Substitutions in a nanobody modelled against a clostridial L7Ae family protein

A glutamate stands out from the surface considered here, in a short loop that leads from a helix into a strand, with nonpolar side chains on the helices nearby. It belongs to the target, a ribosomal protein L7Ae family protein from Clostridia, whose sequence as given may represent a single domain. The binder is a nanobody that approaches this site with its three complementarity-determining regions (CDRs) and part of its framework. All structures and changes in binding described here are computational predictions rather than experimental observations.

Target sequence: MNEKILSFLGLARRAGRLSLGFDPAVDAMIHGRSRLLLLCNDLSERSRSKILKIVERTKTETISLNISMNEVGMAIGKTSGIISVDDEGFAKKLVMLCNDMTGGN

Starting nanobody sequence: QVQLQESGGGLVQAGGSLRLSCAASGYTFSILRMGWYRQAPGKEREFVAAIFSLGITVYADSVKGRFTISRDNAKNTVYLQMNSLKPEDTAVYYCAAATIFNLNNPYWGQGTQVTVSS

Residues are numbered sequentially along each chain, without an antibody numbering scheme. In the starting model, binder Arg33 forms a salt bridge with that glutamate, target Glu61. Each mutant is made from and compared with the parent sequence, the best design up to that point.

For the L32G/R33N mutant, the predicted strength of binding shrinks sharply. In the parent's CDR1, Leu32 rests against target Val55 and Lys59, while Arg33 pairs with target Glu61 and hydrogen bonds to the backbone of Thr62. The mutant has no reliably modelled complex. It gives up both a nonpolar side chain and a positive charge, and this comparison cannot separate their effects.

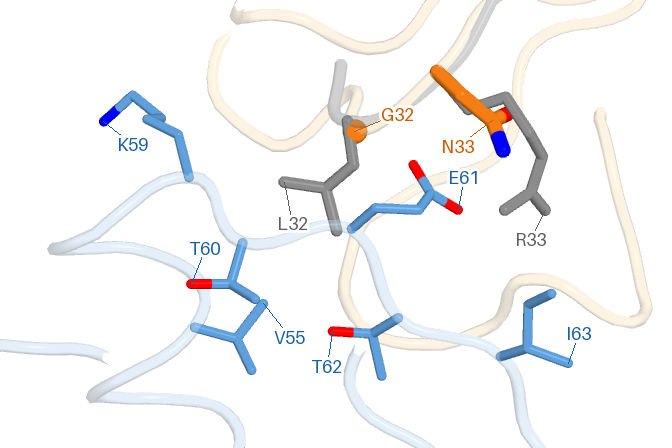
L32G and R33N are laid onto the parent's pose near target Val55, Lys59, Glu61 and Thr62, with old side chains in gray, new ones in orange and target residues in blue. Dashes in these pictures mark polar contacts in a single prediction; only those that persist from model to model count as bonds in the text.

Modelling of S53I against the target places it far below the parent sequence. Ser53, in CDR2, only grazes target Lys59, yet with isoleucine there the binder cannot be placed with confidence. A branched, nonpolar side chain may be too bulky or too hydrophobic beside this charged target loop.

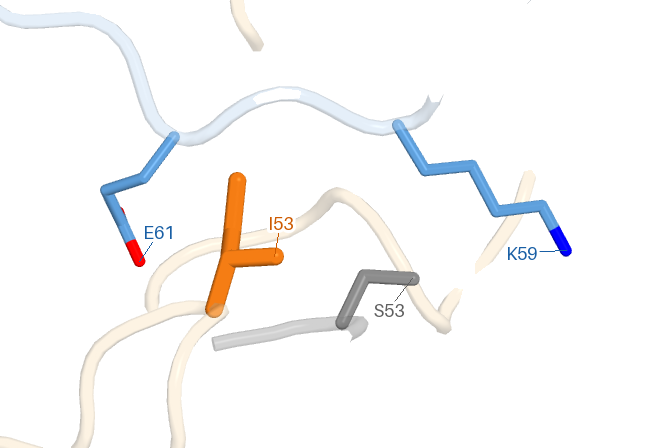
S53I is shown beside target Lys59 and Glu61.

The R33L mutant's predicted engagement with the target fades severely. Leucine can reproduce neither the salt bridge to target Glu61 nor the hydrogen bond to the Thr62 backbone, and no dependable pose emerges. Since this substitution is made alone, it suggests that the charged, hydrogen-bonding tip of arginine is central to the interface.

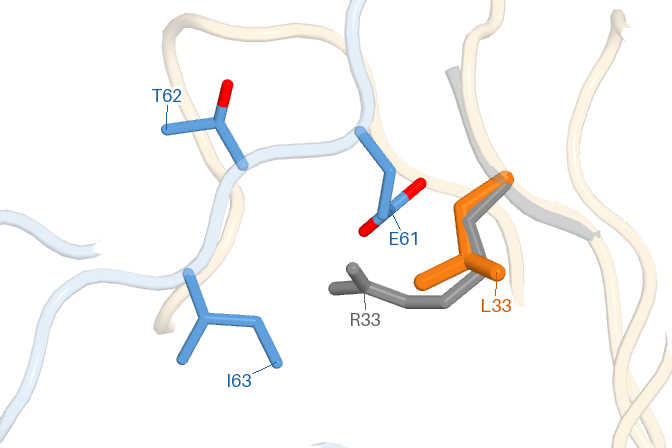
R33L is laid onto the parent's pose beside target Glu61, Thr62 and Ile63.

As for L103F, the binder is expected to bind about as well as before. Leu103, in CDR3, lies against Thr62 on the target strand, and phenylalanine extends that contact to target Leu52, Ile63 and Ser64. Binder Leu32 meanwhile loses target Val55, which may offset the gain. The parent sequence keeps its leucine.

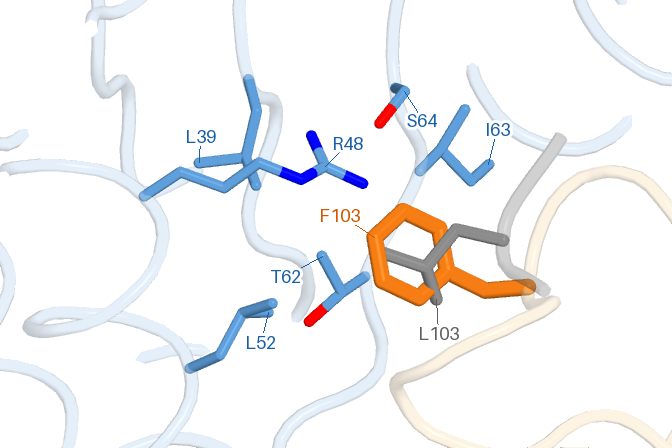
L103F is shown with target Leu52, Thr62, Ile63 and Ser64.

For the S30G mutant, the computed strength of binding grows, and it becomes the parent sequence. Ser30, in CDR1, hydrogen bonds to target Glu56 and Lys59, whereas glycine makes no lasting contact. Elsewhere, binder Arg33 gains a backbone hydrogen bond to target Glu61, and binder Ile100 moves from target Leu52 and Val55 to Glu56. Surface hydrogen bonds compete with water, so those of the serine may be worth less than the adjustment that follows their removal.

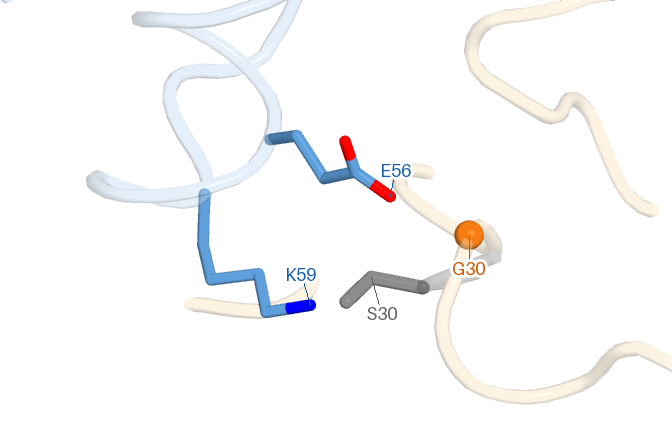
S30G is shown beside target Glu56 and Lys59.

The prediction for I100F places it below the parent sequence. Both side chains at this CDR3 position touch target Glu56, so the ring finds no new partner. Binder Phe29 also loses contact with that glutamate, and binder Arg33 loses its backbone hydrogen bond to target Glu61. The larger residue appears to disturb the seating of CDR1.

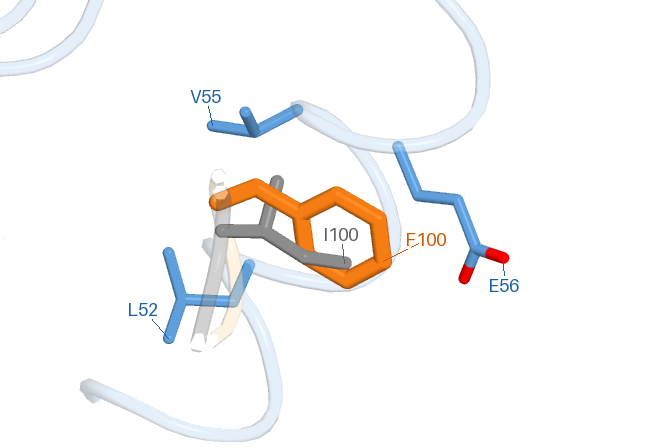
I100F is shown with target Leu52, Val55 and Glu56.

The A98I mutant's engagement with the target is predicted to intensify, and the substitution is carried forward. Ala98, in CDR3, has no steady partner, but isoleucine reaches Met101 in a loop near the target's C terminus. The pose shifts, so that binder Arg33 hydrogen bonds to the backbone of target Thr62 and Met101, and framework Phe47 meets target Asp100. Binder Leu32 leaves target Val55 and Lys59, and Arg33 gives up its backbone hydrogen bond to target Glu61. Covering the nonpolar methionine plausibly outweighs these losses.

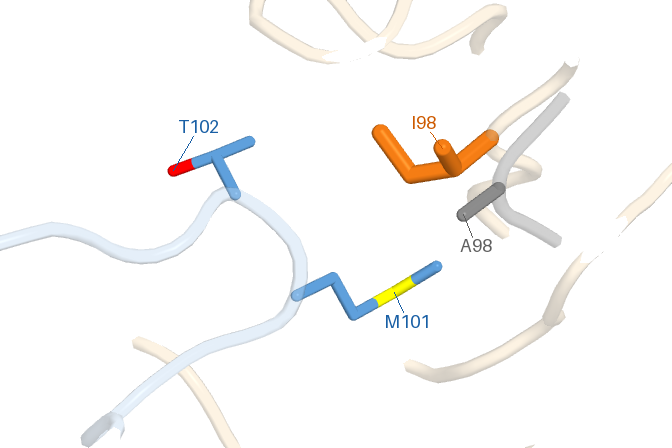
A98I is shown beside target Met101 and Thr102.

As for F29L/L103V, the binder ends up with far weaker predicted binding. In CDR1, leucine retains the backbone hydrogen bond to target Lys59 but lacks the ring's contacts with Glu56 and Lys59. In CDR3, valine only skims target Thr62 and its surroundings. The pose shifts, and although binder Ser53 gains a hydrogen bond to the target backbone, binder Arg33 loses its bond to target Met101. Both substitutions remove nonpolar bulk, and either could be responsible.

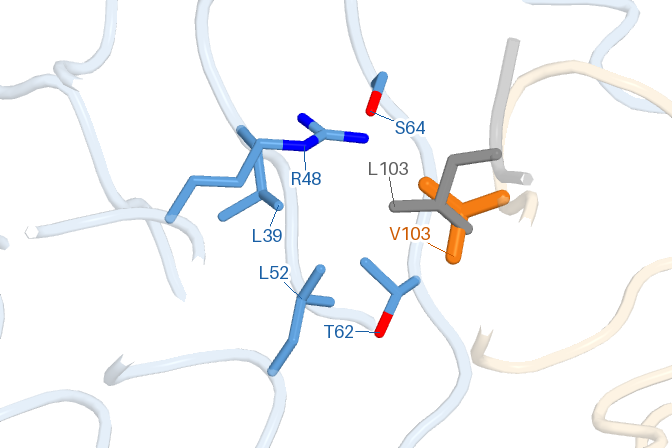
L103V is shown with target Arg48, Thr62 and Ser64.

For the L103R mutant, the modelled strength of binding drops steeply. The parent's leucine sits against target Thr62, while the arginine mutant yields no trustworthy complex. A positive charge may be poorly accommodated near target Arg48 and the nonpolar Leu39 and Leu52.

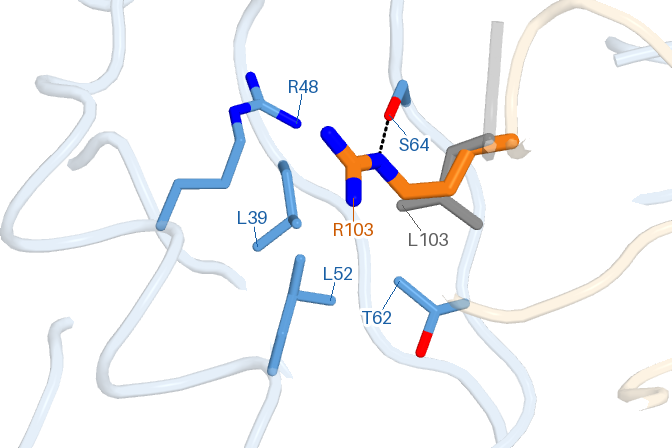
L103R is shown with target Leu39, Arg48, Leu52 and Thr62.

Modelling of G30K places it roughly level with the parent sequence, which retains glycine. Lysine forms a salt bridge with target Glu56 where glycine has no contact, but binder Tyr27 loses its hydrogen bond to the same glutamate. One polar interaction seems simply to replace another.

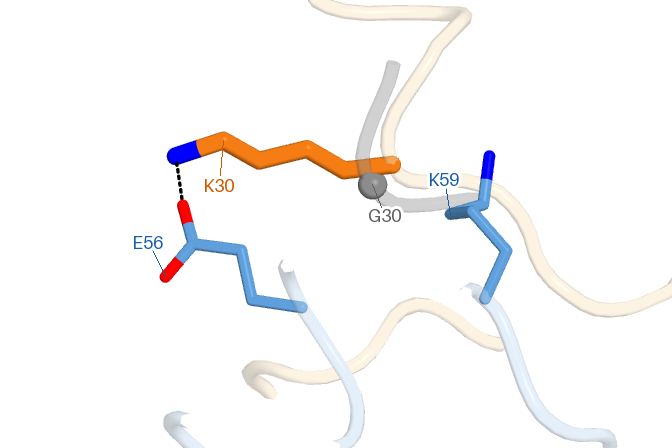
G30K is shown beside target Glu56 and Lys59.

The P106S mutant's computed engagement with the target weakens greatly. Pro106, in CDR3, lies against target Thr102, and serine does not maintain the contact. Binder Ile100 regains target Leu52 and Val55, but the hydrogen bonds from binder Tyr27 to target Glu56 and from binder Arg33 to target Met101 disappear, as does the contact of binder Phe47 with target Asp100. Such scattered losses suggest that the rigid proline also helps to shape CDR3.

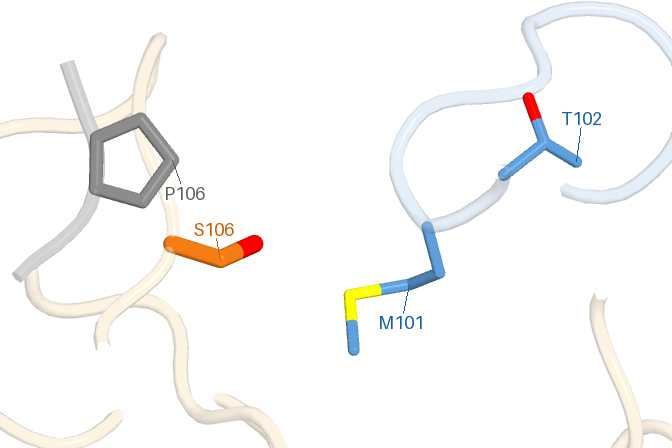
P106S is shown beside target Met101 and Thr102.

As for M34K/L103E, the binder is predicted to bind far worse. In the parent, Met34 of CDR1 brushes target Met101 and Leu103 of CDR3 covers target Thr62, whereas the mutant's position on the target is uncertain. Both substitutions put a charge in place of a nonpolar group. Residue 34 usually points into a nanobody's core, so the fold may suffer too, but neither change can be singled out.

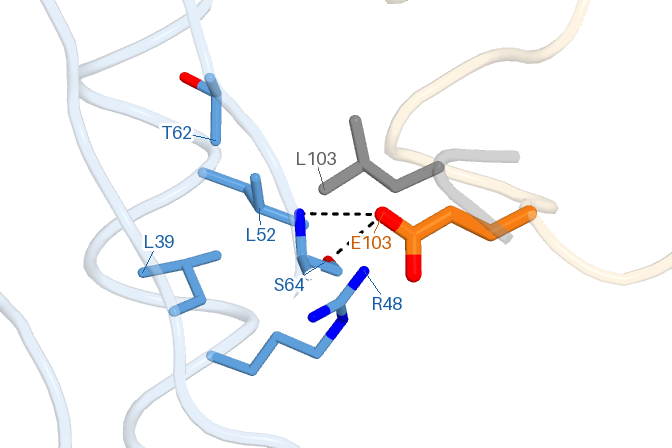
L103E is shown with target Leu39, Arg48, Leu52 and Thr62.

For the A96F mutant, the expected strength of binding shrinks drastically. Ala96, at the base of CDR3, fits against target Met101, while the much larger phenylalanine holds no stable contact with the target. The binder shifts and picks up contacts with target Val55, Glu61 and Met96, but its Arg33 loses hold of target Met101. The ring probably intrudes on the space that the methionine otherwise occupies.

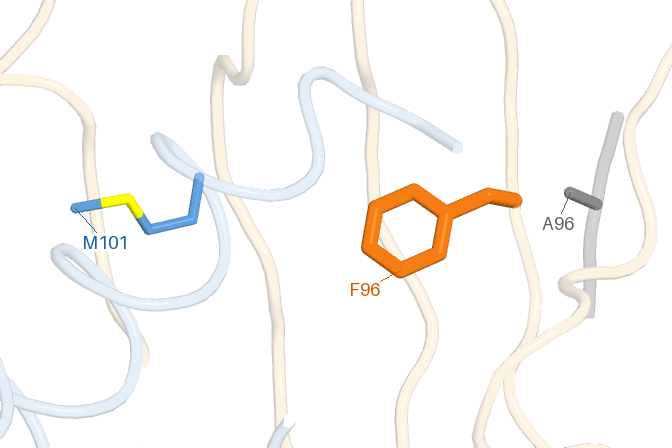
A96F is shown beside target Met101.

The calculation for L54D places it far below the parent sequence. Leucine and aspartate at this CDR2 position both make only glancing contact with target Arg35, and no salt bridge forms. Binder Ile56 loses target Val95, while binder Leu32 and Phe47 gain contacts. These changes do not explain so large a decline, although repulsion from target Glu88 is a possibility.

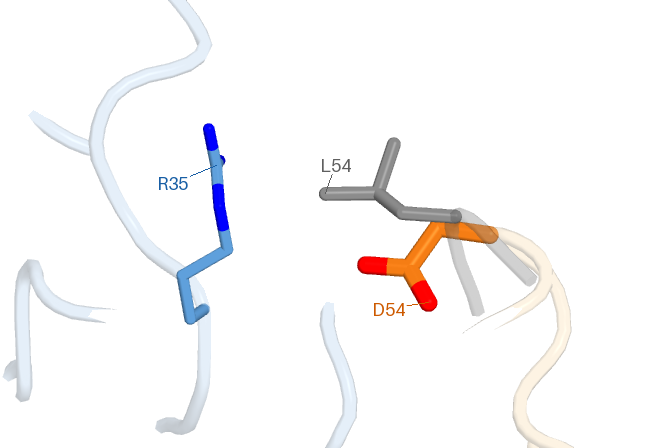
L54D is shown near target Arg35, with the parent binder laid onto the mutant's pose.

The L54R/I56W mutant's modelled engagement with the target intensifies, and both substitutions enter the parent sequence. Binder Arg54 forms a salt bridge with target Glu88 and lies against target Arg35 despite their like charges. Binder Trp56 keeps the contacts of isoleucine with target Lys92 and Val95, spreads along that helix to Glu88 and Ala91, and hydrogen bonds to Glu88. Binder Leu32 also gains target Glu61, and binder Ile100 regains target Leu52 and Val55. A broad ring with a hydrogen bond donor seems suited to this partly polar helix, but the improvement can be assigned only to the pair.

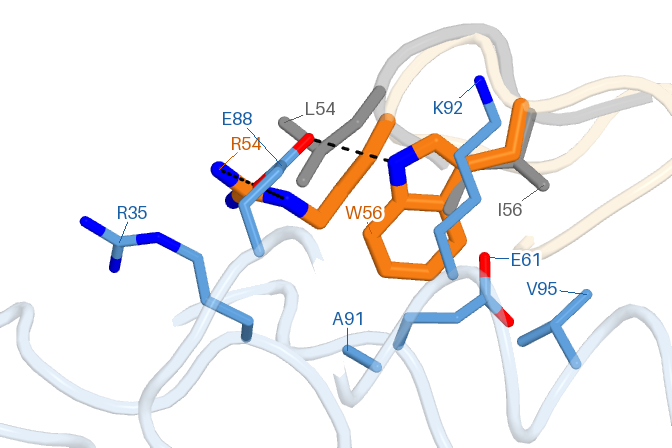
L54R and I56W are shown with target Arg35, Glu88, Ala91, Lys92 and Val95.

As for Y59I, predicted binding ends up about where it was, and the parent sequence is unchanged. Either side chain at this CDR2 position scarcely reaches target Asn99, consistent with a place at the margin of the interface.

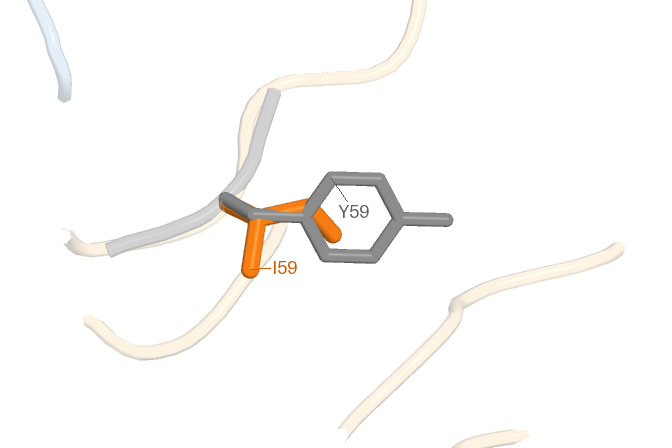
Y59I is shown with no target residue close enough to be drawn.

For the L103H mutant, the predicted strength of binding falls sharply. Leucine now contacts both target Thr62 and Ser64, and histidine keeps only Thr62. Framework Tyr37 also loses its hydrogen bond to the backbone of target Met101, and binder Ile100 loses target Leu52. Because phenylalanine is tolerated here, albeit in an earlier parent, the polarity of histidine is a likelier cause than its size.

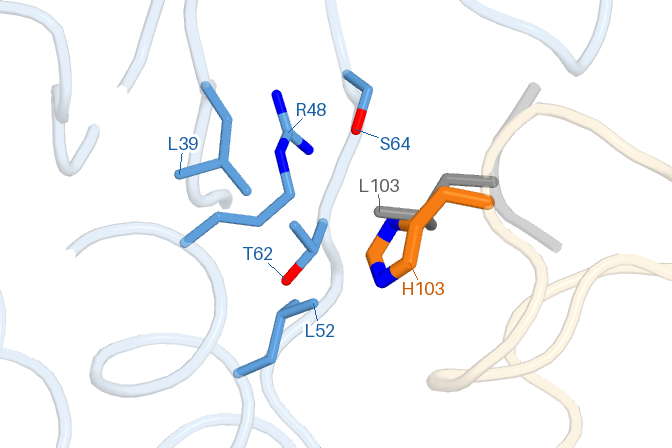
L103H is shown with target Leu52, Thr62 and Ser64.

The best design overall carries S30G, L54R, I56W and A98I. It is predicted to bind far better than the starting nanobody, and its interface is modelled with confidence.

Final nanobody sequence: QVQLQESGGGLVQAGGSLRLSCAASGYTFGILRMGWYRQAPGKEREFVAAIFSRGWTVYADSVKGRFTISRDNAKNTVYLQMNSLKPEDTAVYYCAAITIFNLNNPYWGQGTQVTVSS

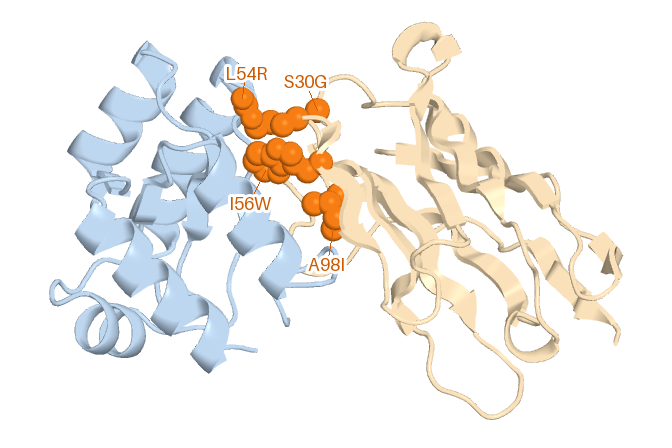
The whole final complex is shown with the target in pale blue, the binder in pale orange and the side chains that differ from the start as orange spheres.

Taken together, the predictions favor a binder that holds target Glu61 and Met101 at once. Binder Arg33 links them, pairing with the glutamate and hydrogen bonding to the target backbone at Thr62 and Met101, while the small, polar binder Ser53 also bonds to the glutamate. The methionine is surrounded by binder Tyr37, Phe47, Ala50, Ala96 and Ile98. Size matters in both directions here, with isoleucine preferred to alanine at position 98 and alanine much preferred to phenylalanine at position 96.

Around this center, the models favor binder Arg54 and Trp56 together against the target helix bearing Glu88 and Val95. In CDR3 they favor isoleucine at 100, a sizeable nonpolar residue such as leucine or phenylalanine at 103, and proline at 106. Binder position 30 needs no target contact, with glycine serving about as well as lysine, and position 59 accepts tyrosine or isoleucine. The predictions argue against removing the binder's Arg33 or Pro106, adding bulk at its positions 53, 96 or 100, placing an acidic residue at 54, or introducing a charged or polar side chain at 103.